User: The target is RNA pyrophosphohydrolase from Alphaproteobacteria.

Target sequence: MTRDPNLYRPGVGIVLLNNANHVFIGQRFEGSSEAWQMPQGGIDNGETPQEAVFRELEEEVGTCKAEIVFELESWLYYDIPPEIASRLWGGKFKGQRQKWFAMQFLGSDSDINIKTAHPEFRSWMWSPADSIPEVAIEFRRDSYKYLFQTLRENRIII

Starting minibinder: SSREYYERMKRLAEEWVEQVEQGREPDLSGYTADDAANVFFLALASGGDVEAAARLFMLMRERPDGPEFVARFERLLQ

Predicted complex (target, then binder):
Amino acid sequence: MTRDPNLYRPGVGIVLLNNANHVFIGQRFEGSSEAWQMPQGGIDNGETPQEAVFRELEEEVGTCKAEIVFELESWLYYDIPPEIASRLWGGKFKGQRQKWFAMQFLGSDSDINIKTAHPEFRSWMWSPADSIPEVAIEFRRDSYKYLFQTLRENRIII
Amino acid sequence: SSREYYERMKRLAEEWVEQVEQGREPDLSGYTADDAANVFFLALASGGDVEAAARLFMLMRERPDGPEFVARFERLLQ
Repeated sequence: MTRDPNLYRPGVGIVLLNNANHVFIGQRFEGSSEAWQMPQGGIDNGETPQEAVFRELEEEVGTCKAEIVFELESWLYYDIPPEIASRLWGGKFKGQRQKWFAMQFLGSDSDINIKTAHPEFRSWMWSPADSIPEVAIEFRRDSYKYLFQTLRENRIII
Repeated sequence: SSREYYERMKRLAEEWVEQVEQGREPDLSGYTADDAANVFFLALASGGDVEAAARLFMLMRERPDGPEFVARFERLLQ
């Protein structure tokens, strides 16, 4: 039952909200009807989760015009099948653990630029939160459902 | 086009997983490490047989560009 945090690769995730309380999502495969995701990425050595989340925001969304409005209290853990996990990241990890932040976007749509130095997304949109688990790739859906339930309980989204 | 590429990679993912489920080895030649990582990501995203996915991963890792495949997949998985 107890997960050792040292066996899970640390990362951050971003629920980026606009003034309409819609959430930024991107897709890696332009034209896909599925495989939409929120911005996320690993925490570099020496970074706090807060430092990592702003770096990932800039790297994936192309702007730093946002503020943190909520930090999920717990880390979300994902297990990777052992045969695959042993061959990733030097075999150090059984899976990943992510610290999630809700962020209020403070810019305009013109500040968003997904054509960054190392692009993660090929297209993006603002989506109502309710529809995001439905368009997410399958292995992220349960985590997204839990995340949005928690955000609703804390009155971050409706 | 990007849509044509996605559709190709998705079809390969379905085909290669099916072949592995049947105990066959797909022909992985002629694809870049990026292609392999994209196909494997799509195979995982659709769910299904974990043992088949793990087998396909190992076959992709055995390619001469296996280390590049792994690095690219690590980036996709984050």

Model: All structures and binding outcomes here are computed predictions, not measurements.

User: What does M58H/L76Y do to the binder? M58 rests on target R87, while L76 packs against target R28 and hydrogen-bonds to it through the backbone.

Model: Predicted binding is reduced, so the starting design remains the baseline. H58 finds no stable partner, and Y76 lies against target R28 and I137 without the hydrogen bond. The binder shifts, perhaps to accommodate the bulkier ring, though either mutation could be responsible.

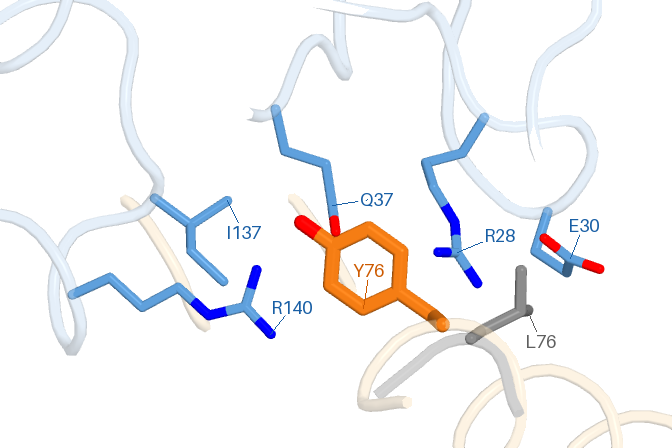
L76Y near target R28, I137 and R140, with the old side chain gray, the new one orange and target residues blue. These views use one predicted model apiece and draw its polar contacts as dashes; the text goes by what most predictions agree on, which may be fewer bonds.

User: What about S2Y/Q78D? S2 hydrogen-bonds to target E30, and the terminal Q78 touches target G41.

Model: This leaves predicted binding essentially unchanged, and the baseline stays. Y2 packs on target E30 and R122 but loses the hydrogen bond, while D78 forms a salt bridge with target R9. Gains and losses may cancel.

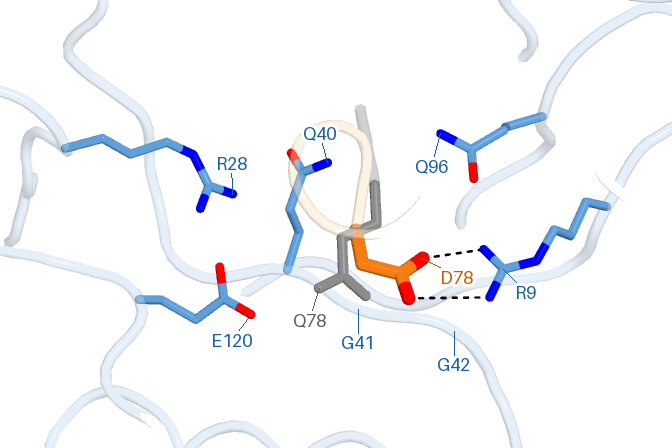
Q78D with target R9, G41 and G42.

User: And L42W/F73Q? L42 sits against target F29, and F73 against target L88.

Model: Predicted binding is sharply reduced, and neither mutation is kept. No reliable pose emerges, so there are no contacts to read. Tryptophan may crowd its site, or polar glutamine may be a poor partner for leucine.

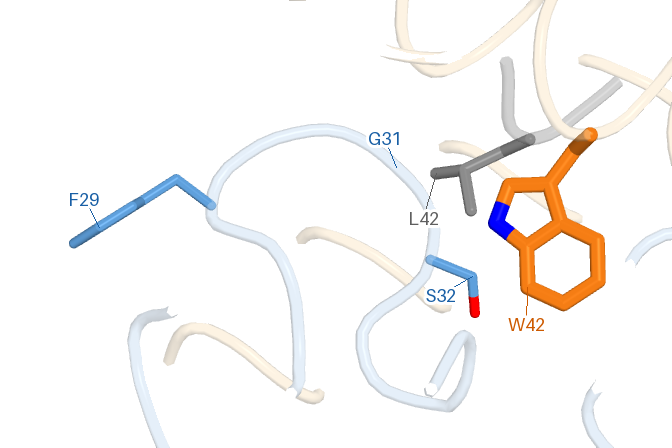
L42W beside target F29, G31 and S32.

User: How does L44F/Q78D fare? L44, in helix 2, only grazes target F139, and Q78 touches target G41.

Model: Predicted binding is greatly improved, making this the new baseline. F44 reaches target Y78, P81 and I84, a hydrophobic patch suited to a broad ring. D78 pairs with target R9, touches G41 and hydrogen-bonds to the G42 backbone. Q78D brought no net gain alongside S2Y, which hints that F44 matters, but neither mutation is tested alone.

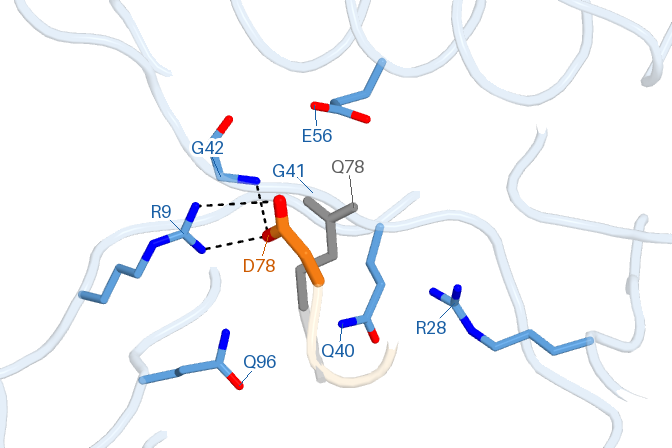
Q78D among target R9, Q40, G41 and G42.

User: What happens with Y6N/F41L? Y6 packs on target F29 and S32, and F41 on target F29, I137 and F139.

Model: The pair is dropped because predicted binding is reduced. N6 moves to target S33 and E34, hydrogen-bonding to the S33 backbone, and L41 keeps only I137. Removing both rings probably leaves the target's phenylalanines less well covered.

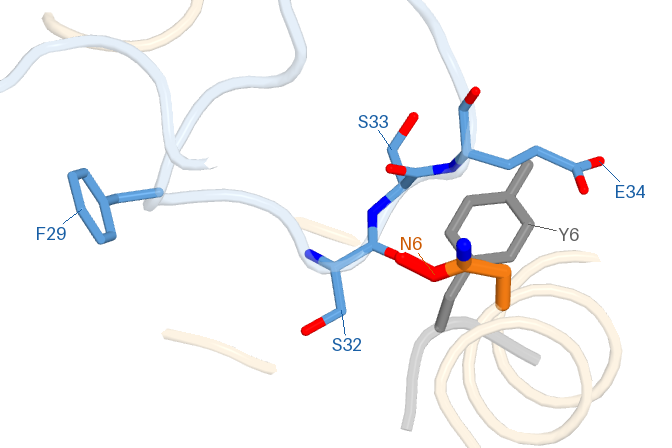
Y6N near target F29, S32, S33 and E34.

User: What of N38L/F57Y? N38 touches target F29, and F57, in helix 3, packs against target I84, R87 and L88.

Model: Here predicted binding is heavily reduced, with no dependable pose, and the baseline holds. The added hydroxyl may suit that largely nonpolar site poorly, or the binder may need asparagine at 38. This variant cannot separate the two.

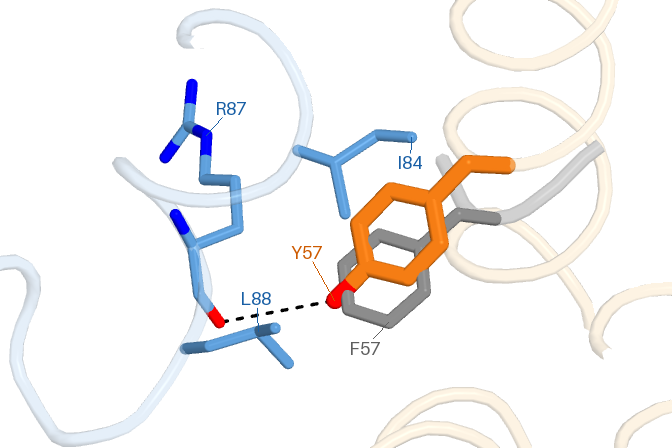
F57Y facing target I84, R87 and L88.

User: And A54V/R61L, both in helix 3? A54 touches target E83, and R61 lies against target R87.

Model: With these, predicted binding is improved, and both join the baseline. V54 reaches target I84 as well as E83, L61 packs on R87, and binder M58 gains contact with E83. Valine likely fills space, while leucine covers the arginine's hydrocarbon stem without bringing two positive charges together. Their separate shares are unknown.

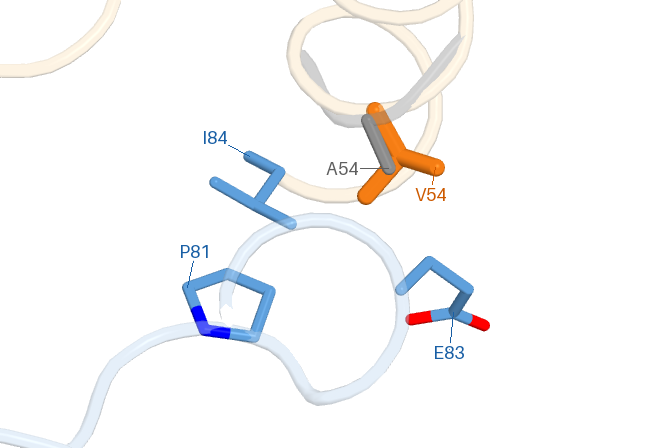
A54V next to target P81, E83 and I84.

User: What does L61A/L76A do? L61 rests on target R87, and L76 packs on and hydrogen-bonds to target R28.

Model: Predicted binding is reduced, so both leucines stay. The alanines hardly reach those arginines and the binder shifts, with F41 and A45 losing target F139. Methyl groups seem too short to provide the same packing.

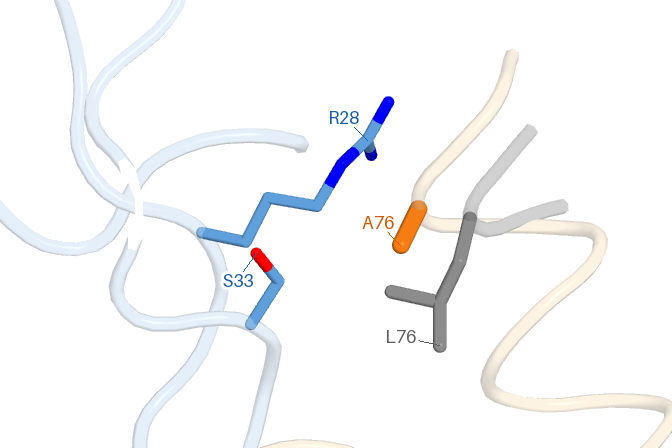
L76A with target R28 and S33.

User: How about D34R/R72Y? Neither binder residue has a consistent target contact.

Model: There is no real change in predicted binding, or in the baseline. R34 touches target E30 without a salt bridge, and Y72 still has no partner. Binder Y6 and N38 lose target F29, but other contacts appear, possibly compensating.

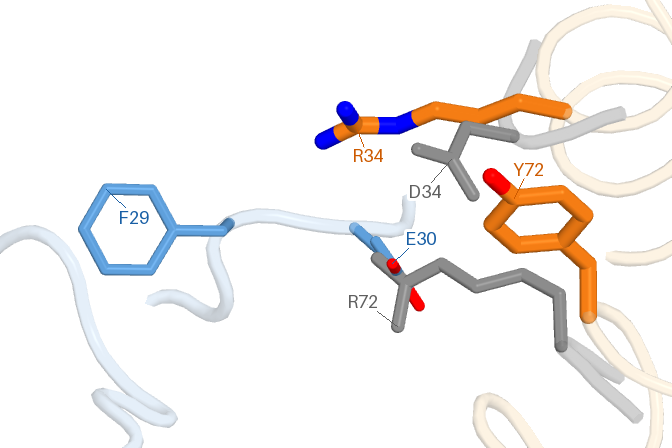
D34R and R72Y with target F29 and E30.

User: And S2Y/L76A? S2 touches target E30, and L76 holds target R28 as before.

Model: The result is reduced predicted binding, and the variant is set aside. Y2 merely brushes target S33 and R122, and A76 brushes R28 and R140. Binder K10 also loses its salt bridge to target E34. Since S2Y appeared earlier without a net loss, L76A is the likelier cause.

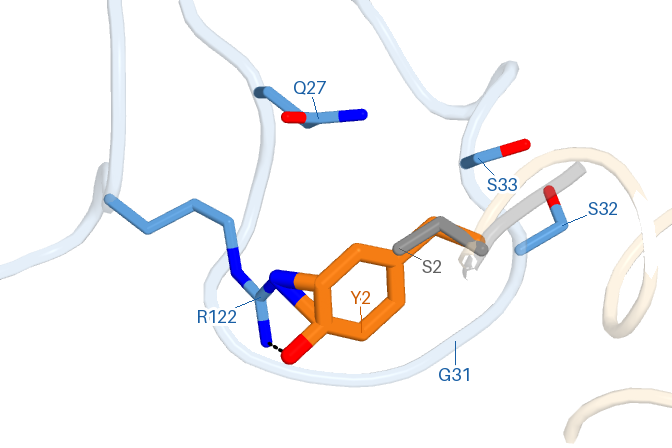
S2Y near target S33 and R122, with the old binder overlaid on the new pose.

User: What about N38L/F57D? N38 sits on target F29, and F57 on target I84, R87 and L88.

Model: Predicted binding is greatly reduced, no credible pose is found, and the baseline stands. Aspartate could in principle pair with R87, but it would replace a large hydrophobic surface with a small charge. N38L, shared with the earlier collapse, is also suspect.

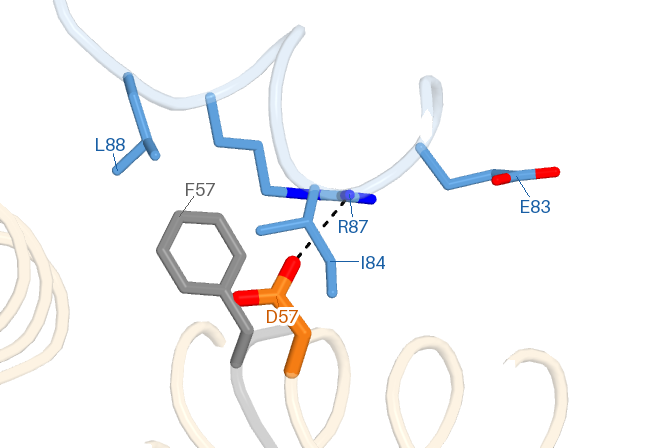
F57D opposite target E83, I84, R87 and L88.

User: What happens with R3W/F57Y? R3 skims target E30 and G31, and F57 covers target I84, R87 and L88.

Model: Predicted binding is reduced, so neither is adopted. W3 packs on target G31 and makes a backbone hydrogen bond with E30. Y57 hydrogen-bonds to the target's I84 backbone but loses L88, while binder F44 loses P81 and V54 loses I84. The new bonds apparently cannot repay the lost packing. A pose survives here, suggesting that N38L contributed to the collapses.

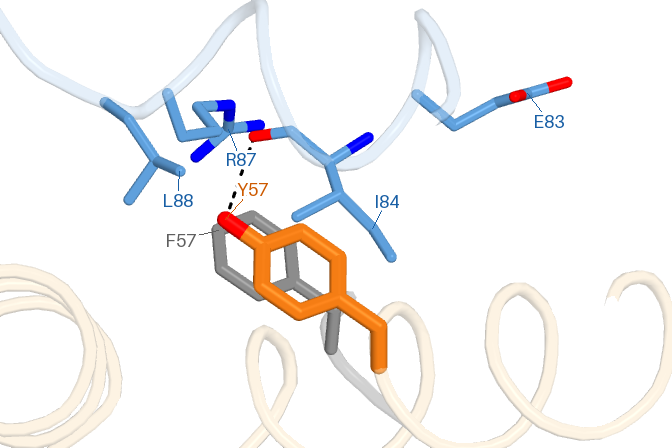
F57Y beside target I84, R87 and L88.

User: How does L76E/D78M do? L76 lies on target R28, and D78 engages target R9, G41 and G42.

Model: Against the baseline, which stays, predicted binding is reduced. E76 keeps the backbone hydrogen bond and adds a salt bridge to target R28. M78 leaves its site for target I80 and Q96, and binder L77 loses target W89. The new ion pair probably cannot replace the terminal anchor and packing.

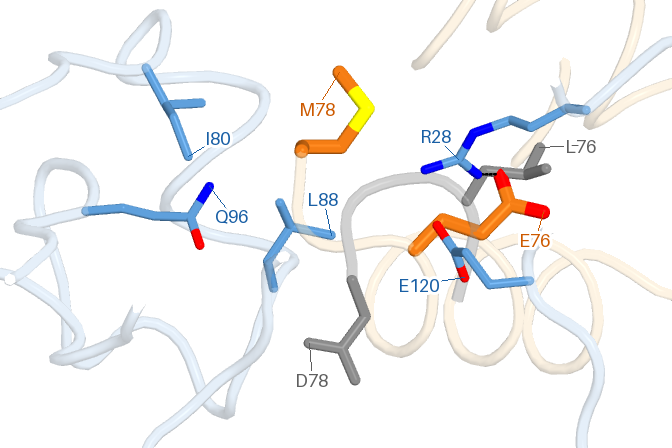
D78M and L76E with target R28, I80 and Q96, the old binder overlaid on the new pose.

User: And S46A/R75Q? S46 lightly touches target E138, and R75 target R28.

Model: Predicted binding is about unchanged, and the mutations are not carried forward. A46 still grazes target E138, and Q75 grazes R28 and E120. Both positions appear peripheral.

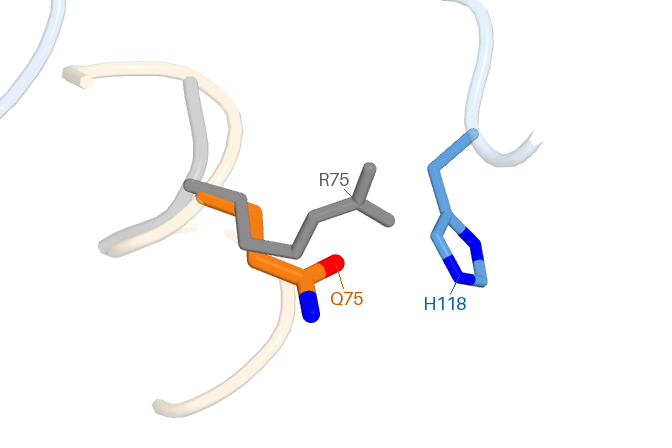
R75Q with target H118.

User: What of R3L/F40R? R3 skims target E30 and G31, and F40 has only marginal contact with target I84.

Model: The variant is discarded, with predicted binding much reduced. L3 just brushes target V135, R40 has no lasting contact, and the binder shifts, with Y6 and K10 losing target F29, S32 and E34. The mutated residues' contacts do not explain so large a loss. F40 may support the binder's own core, where a charge would be disruptive.

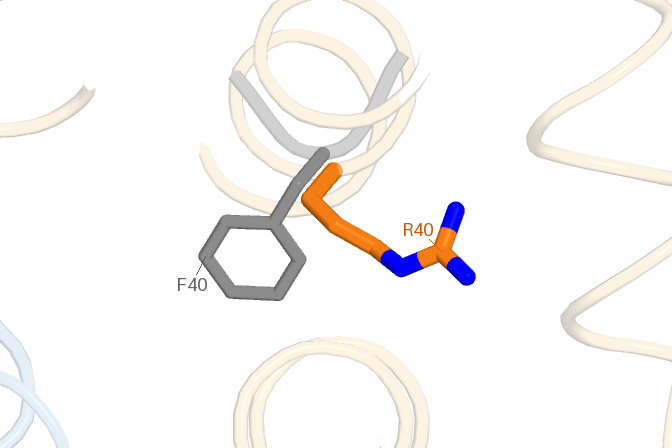
F40R with the old binder overlaid on the new pose and no target residue near enough to draw.

User: What does Y6L/F44Y do? Y6 packs on target F29 and S32 and hydrogen-bonds to E34, while F44 covers target P81 and I84.

Model: Predicted binding comes out roughly unchanged, so the baseline is retained. L6 keeps target F29 and S32 without the hydrogen bond, and Y44 packs on I84 and F139. Preserving nonpolar bulk seems sufficient here.

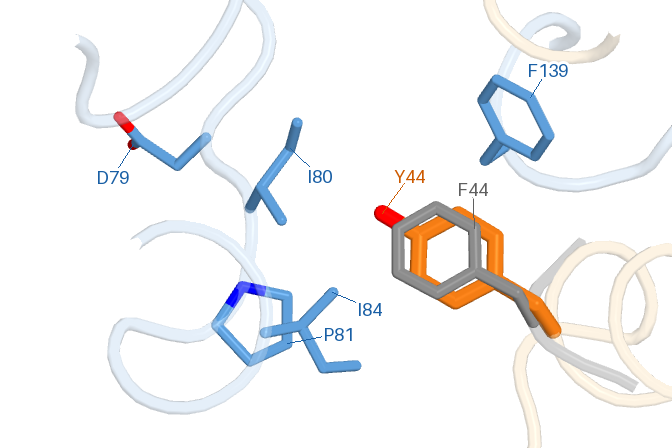
F44Y near target P81, I84 and F139.

User: And F57L/L77F? F57 spans target I84, R87 and L88, while L77 packs on target W89 and hydrogen-bonds through its backbone to Q96.

Model: Predicted binding is strongly reduced, and neither is kept. L57 loses target L88. F77 touches target I80, L88, W89 and Q96 but loses the hydrogen bond, and across the interface, binder Y6 and N38 lose F29 and K10 loses E34. Moving bulk from one position to the other may unseat the binder.

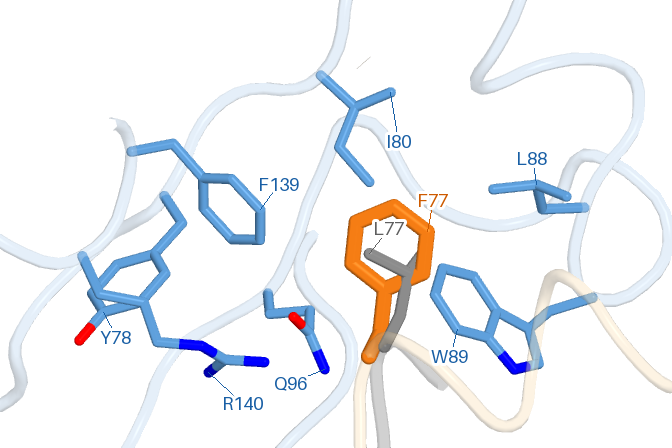
L77F among target I80, L88, W89 and Q96.

User: Which design is best overall, and what does this target want?

Model: The best carries L44F/A54V/R61L/Q78D, with a confidently modelled interface and predicted binding greatly improved over the start.

Final sequence: SSREYYERMKRLAEEWVEQVEQGREPDLSGYTADDAANVFFLAFASGGDVEAAVRLFMLMLERPDGPEFVARFERLLD

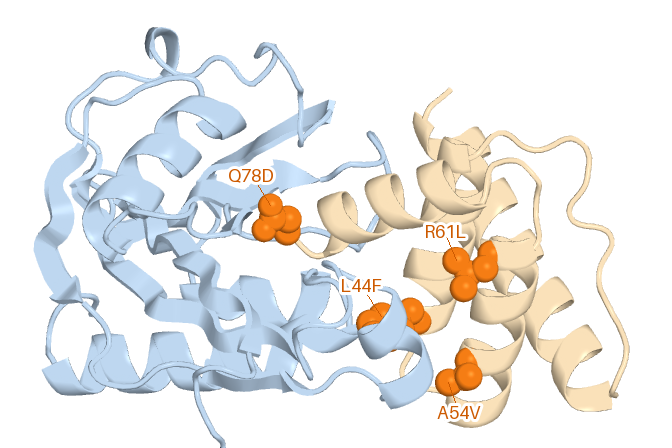
The final complex, with the target pale blue, the binder pale orange and side chains that differ from the start as orange spheres.

The predictions favor hydrophobic cover over target P81, I84, R87 and L88: an aromatic ring at binder position 44, valine at 54, phenylalanine at 57 and leucine at 61, with F73 alongside. Binder F41 covers target I137 and F139, while N38 and a tyrosine or leucine at 6 meet target F29. At the binder's end, they favor leucines at 76 and 77 against target R28 and W89, and aspartate at 78 to pair with R9.

They disfavor replacing F57, L76 or N38, putting a charge at 40, or trading packing for an isolated polar contact. Positions 34, 46, 72 and 75 look more tolerant. Because every variant pairs two mutations, each single-position preference remains an inference.